# Designing a minibinder for the strands of citrate lyase acyl carrier protein

This site on the Nitrobacter citrate lyase acyl carrier protein posed a mixed chemical problem. Its strands offered backbone hydrogen bonds and small hydrophobic side chains, but acidic and basic residues lay close by. A binder had to cover the greasy surface without stranding polar groups.

Target sequence: MSSWTLGARKPLQGDGLEIDITIDGGDPLTLDTLEAETLEAGLGKALAGIDNASGRISCVNAATQIIVAVDKVTVASLRYEKAERLRGHLKELLAGKGTEFSDSGAVEDQPHTSVP

Starting 65-residue minibinder: GKISLTITEKYLNKDGEKTKISILNLEYYDDDKEEYYDHAILIDENGNPKAAEKELKKMKKIILQ

All structures and binding effects described here were predicted by computation, not measured at the bench. Every substitution was made in the binder, and each trial was built on and compared with the running best.

## The loop, the helix and neighboring strands

Trial 1 changed Lys14 to Ile and Ala52 to Ser, and predicted affinity stayed about level. In strand 1, Ile14 lay against target Ala53 as lysine had. In the loop, Ser52 kept the backbone hydrogen bond to target Thr74, which needs no particular side chain. The starting design remained the running best.

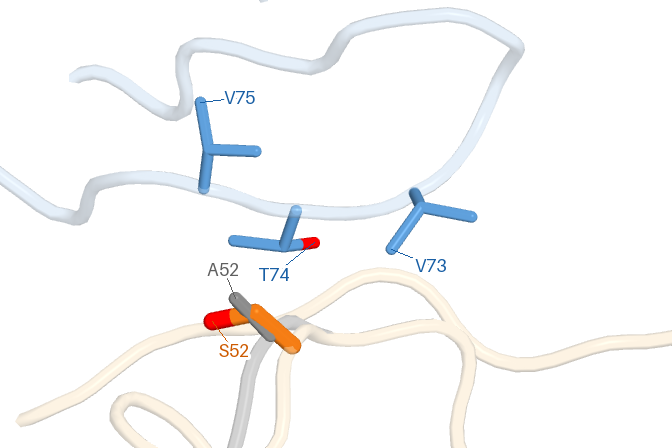
Ala52 to Ser is shown near target Val73, Thr74 and Val75, with the old side chain gray, the new one orange and target residues blue. Each close-up shows one of several predicted models, with close polar atoms joined by dashes; the text counts only contacts that most of the models share.

Trial 2, Leu42 to Phe with Glu55 to Gln, was predicted to improve binding. On strand 3, leucine had touched target Ile67 and Lys72, and the larger ring also reached Val60 and Ala69. In the helix, Glu55 had sat near the like charge of target Asp24, whereas neutral Gln55 hydrogen bonded to that aspartate and to the target Val75 backbone. Fuller packing and relieved repulsion were both plausible causes, and both substitutions were carried forward.

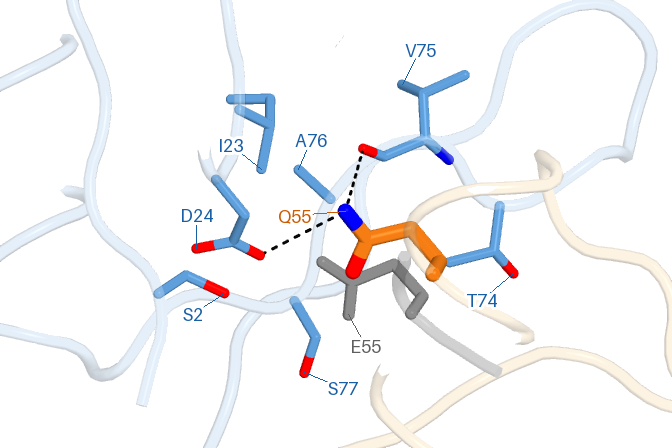
Glu55 to Gln is shown with target Asp24, Thr74, Val75 and Ala76.

In trial 3, Tyr37 to Met and Lys58 to Asn together decreased predicted affinity. Position 37 on strand 3 only grazed the target either way. Helix residue Lys58 had formed a salt bridge with target Asp24, hydrogen bonded to Ser2 and leaned on Met1, while the shorter, uncharged asparagine managed only a hydrogen bond to Asp24. That loss was the likelier cause, and the pair was dropped.

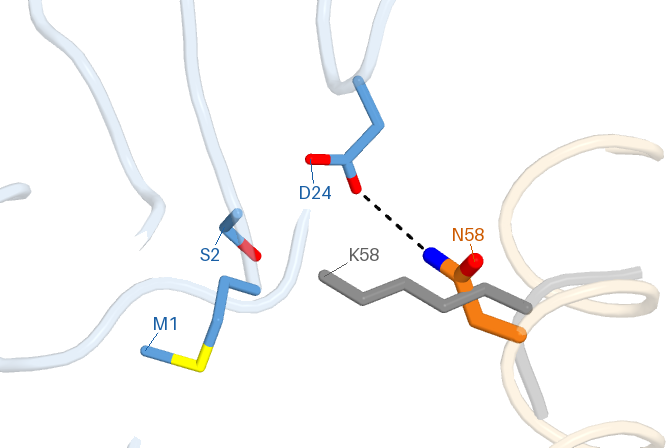
Lys58 to Asn is shown with target Met1, Ser2 and Asp24.

Trial 4 made Ala52 to Ser alone, with no real change in predicted binding. Serine gave up the contact that alanine now had with target Val75 but preserved the backbone bond to Thr74, which suggested that the main chain mattered more here. Alanine stayed.

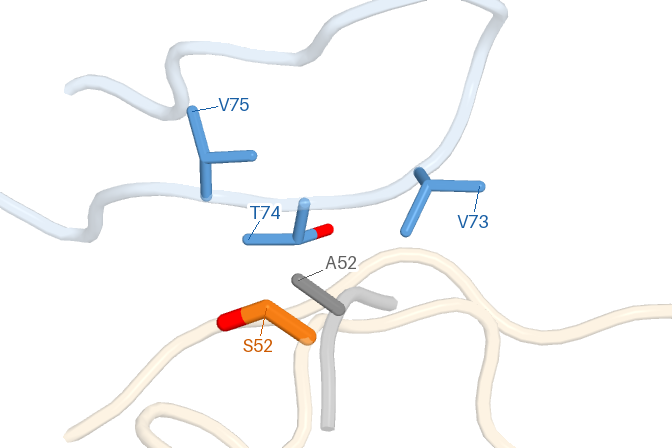
Ala52 to Ser is shown beside target Val73, Thr74 and Val75.

## Strand 3 and its surroundings

Trial 5 combined Ile21 to Val, Tyr36 to Leu and Asp38 to Trp, and was predicted to impair binding. On strand 2, the shorter Val21 no longer reached target Val60. On strand 3, Leu36 lost a hydrogen bond involving the backbone with target Arg79. Trp38 spread over target Gln65, Ser77, Leu78 and Arg79 but sacrificed aspartate's salt bridge to Arg79 and hydrogen bonds to Thr64 and Gln65. The added bulk apparently could not offset these losses, and none of the substitutions was kept.

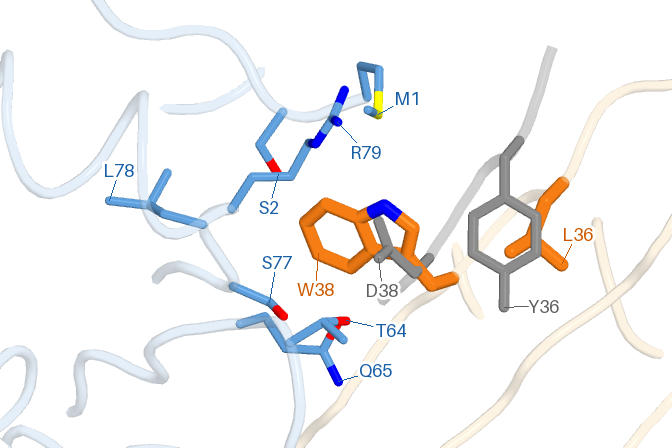
Asp38 to Trp and Tyr36 to Leu are shown with target Thr64, Gln65, Ser77, Leu78 and Arg79.

Predicted affinity increased in trial 6, with His39 to Thr. Histidine had rested on target Ser77, whereas threonine only brushed Ser77 and Gln65, and the binder's Asp38 and Lys58 also shed contacts. The contacts therefore did not explain the gain, although β-branched residues generally suit a strand. This became the running best.

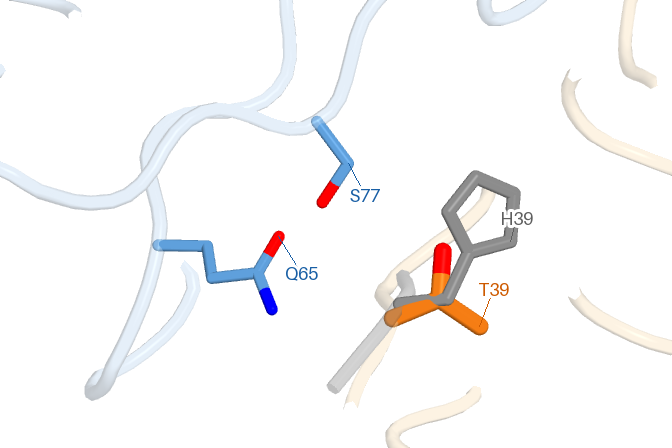
His39 to Thr is shown with target Gln65 and Ser77.

Trial 7 made Lys14 to Ile alone, which was predicted to diminish binding sharply. No reliable bound structure emerged, and lysine was retained. By now Lys14 both touched target Ala53 and hydrogen bonded to the Gly55 backbone, something an isoleucine side chain cannot do. That bond had been absent when the same substitution was tolerated in trial 1, so the cost may have depended on the surrounding design.

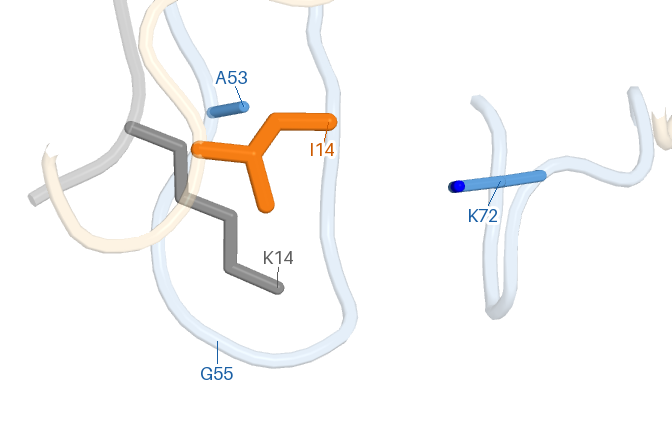
Lys14 to Ile is shown with target Ala53, Gly55 and Lys72.

With Asn13 to Asp, Glu35 to Tyr and Lys50 to Val in trial 8, predicted affinity decreased steeply. The variant could not be placed on the target with confidence and was discarded. Asn13 on strand 1 had scarcely met target Ala53, and Glu35 on strand 3 had no lasting contact. Lys50 had bonded through the backbone to target Thr74, so a branched valine might have distorted the loop, but the blame could not be assigned.

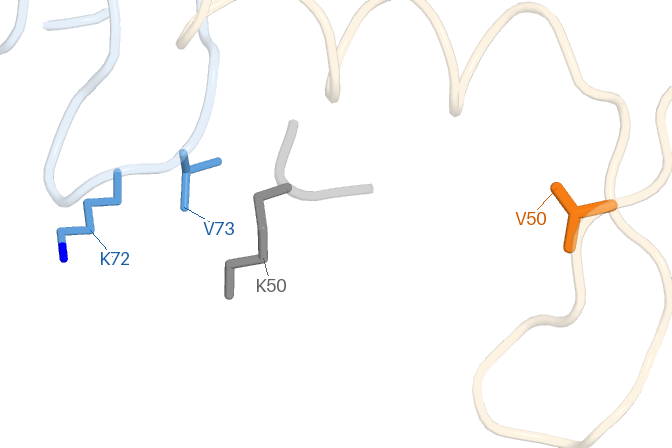
Lys50 to Val is shown near target Lys72 and Val73, with the variant laid onto the earlier design's pose.

Trial 9, Asp38 to Tyr with Phe42 to Tyr, was predicted to impair binding severely. Tyr42 kept the ring's packing and added a hydrogen bond to target Ser58. Tyr38 lay on target Gln65 and bonded to the Ala62 backbone, but the salt bridge to Arg79 was gone. As in trial 5, losing that charge pair was a reasonable suspect, though a hydroxyl beside the hydrophobic patch could also have been costly. Neither tyrosine was kept.

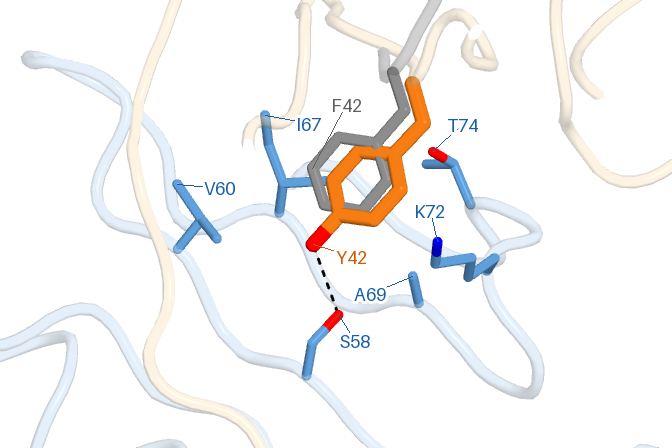
Phe42 to Tyr is shown with target Ser58, Val60, Ile67, Ala69 and Lys72.

## Strand 1 and the target's acidic residues

Trial 10 brought Thr8 to Ile, Thr39 to Ile and Lys58 to Arg, a set predicted to boost binding. On strand 1, Ile8 reached target Ala62, where threonine had made no stable contact, while Ile39 stayed as peripheral as its predecessor. Arg58 kept the salt bridge to target Asp24 and added hydrogen bonds to Ser2 and the Ser77 backbone, as a guanidinium group is well shaped to do. No single substitution could be credited, and all three entered the running best.

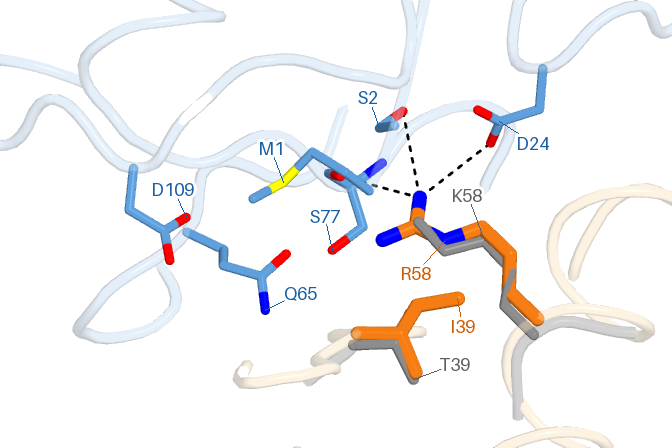
Lys58 to Arg and Thr39 to Ile are shown with target Ser2, Asp24, Gln65 and Ser77.

In trial 11, Lys10 to Asp caused a large decrease in predicted affinity and left no trustworthy model of the complex. This strand 1 lysine had formed a salt bridge with target Asp51 and a hydrogen bond to the Asn61 backbone. Aspartate could supply neither and probably set one negative charge against another. Lysine stayed.

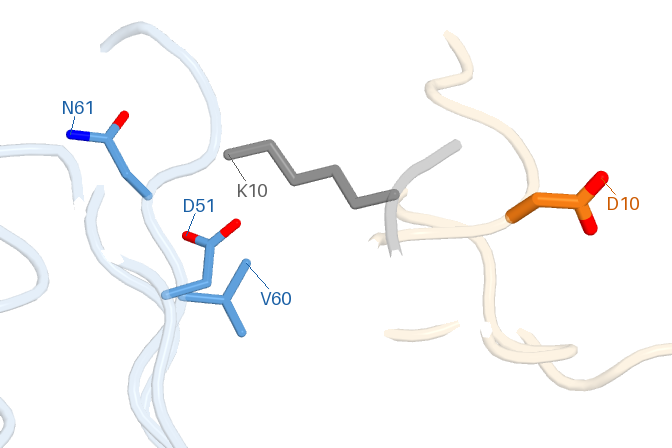
Lys10 to Asp is shown with target Asp51, Val60 and Asn61, with the variant laid onto the earlier design's pose.

## The loop, the helix and the hydrophobic patch

Trial 12 changed Lys50 to Arg and left predicted binding essentially unchanged. Arginine preserved the backbone bonding to target Thr74, lay along Lys72 and Val73, and hydrogen bonded to the backbones of Asp71 and Lys72. These extra loop contacts may have been too exposed to water to pay off, and the substitution was not adopted.

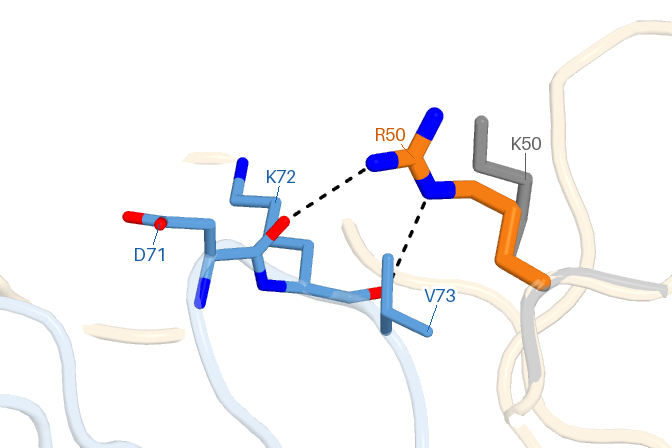
Lys50 to Arg is shown with target Asp71, Lys72 and Val73.

Ile21 to Ala and Ala51 to Leu, in trial 13, were predicted to diminish binding greatly. No convincing bound arrangement was found, and both were dropped. Ile21 had covered target Val60, which even valine had failed to reach, and loop residue Ala51 had sat against target Thr74. A gap at the first site or crowding at the second could have been responsible.

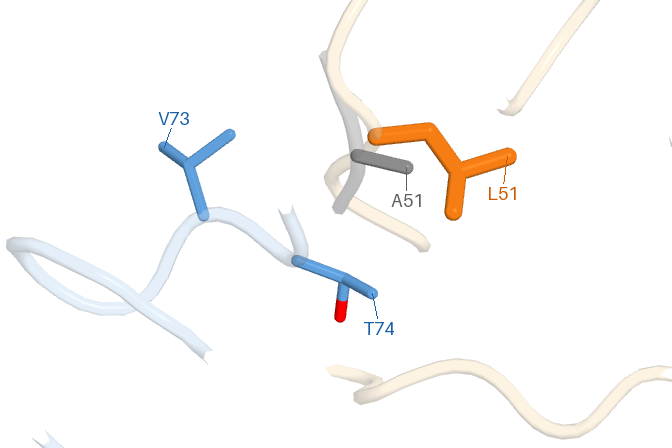
Ala51 to Leu is shown beside target Val73 and Thr74.

Predicted affinity decreased heavily in trial 14, which paired Lys54 to Arg with Gln55 to Phe in the helix. Again the complex could not be modelled reliably, and the running best stood. Lys54 had rested on target Gly26, and arginine at least conserved its charge. Phenylalanine could not reproduce glutamine's hydrogen bonds to target Asp24 and the Val75 backbone, making it the likelier culprit.

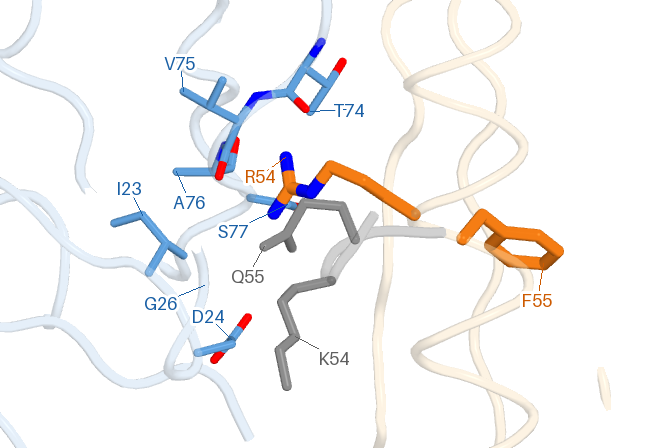
Gln55 to Phe and Lys54 to Arg are shown with target Asp24, Gly26 and Val75, with the variant laid onto the earlier design's pose.

Trial 15, Phe42 to Ile with Arg58 to Phe, was predicted to impair binding markedly. Ile42 still touched target Ile67 but no longer covered Val60, Ala69 or Lys72. Phe58 merely leaned on target Met1, abandoning the Asp24 salt bridge and the bonds to Ser2 and Ser77. Either loss could have been serious, and both substitutions were rejected.

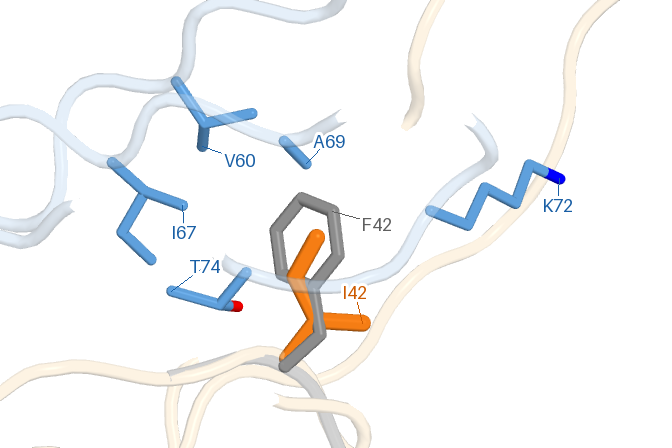
Phe42 to Ile is shown with target Val60, Ile67, Ala69 and Lys72.

Trial 16 changed Ile8 to Lys, and predicted affinity held roughly steady. Lysine lost the contact with target Ala62, while the binder's Asn25 regained a hydrogen bond to that residue's backbone. The isoleucine contact thus seemed dispensable, but Ile8 was retained.

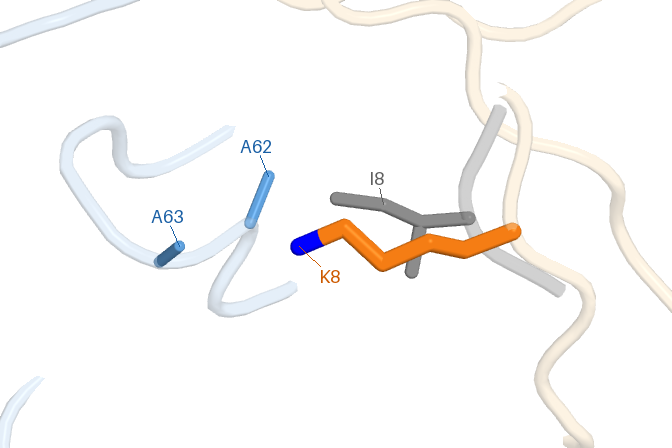
Ile8 to Lys is shown with target Ala62 and Ala63.

## What this target wants from a binder

The overall best design came from trial 10, with a confidently modelled interface and far higher predicted affinity than the start. It carried Thr8 to Ile, His39 to Ile, Leu42 to Phe, Glu55 to Gln and Lys58 to Arg.

Final sequence: GKISLTIIEKYLNKDGEKTKISILNLEYYDDDKEEYYDIAIFIDENGNPKAAEKQLKRMKKIILQ

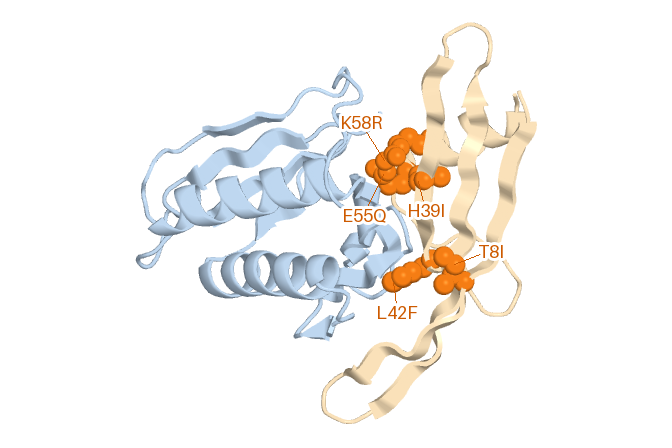
The final complex is shown with the target pale blue, the binder pale orange and side chains that differ from the start as orange spheres.

The predictions favored a hydrophobic center, with the binder's Phe42 spanning target Val60, Ile67 and Ala69, and its Ile21 long enough to reach Val60. Alongside it, binder positions 40, 42, 50 and 52 made hydrogen bonds involving the backbone with target Ser77 and Thr74.

Around that center, they favored matched polar groups on the binder: Lys10 for target Asp51, Asp38 for target Arg79, and neutral Gln55 with positive Arg58 for target Asp24. In the later designs, Lys14 was also preferred for the target Gly55 backbone. Binder positions 8, 50 and 52 tolerated some variation.

Although many substitutions were tested only in combination, the predictions argued against placing acids beside the target's aspartates, shrinking the central hydrophobic side chains, or trading salt bridges and hydrogen bonds for aromatic bulk.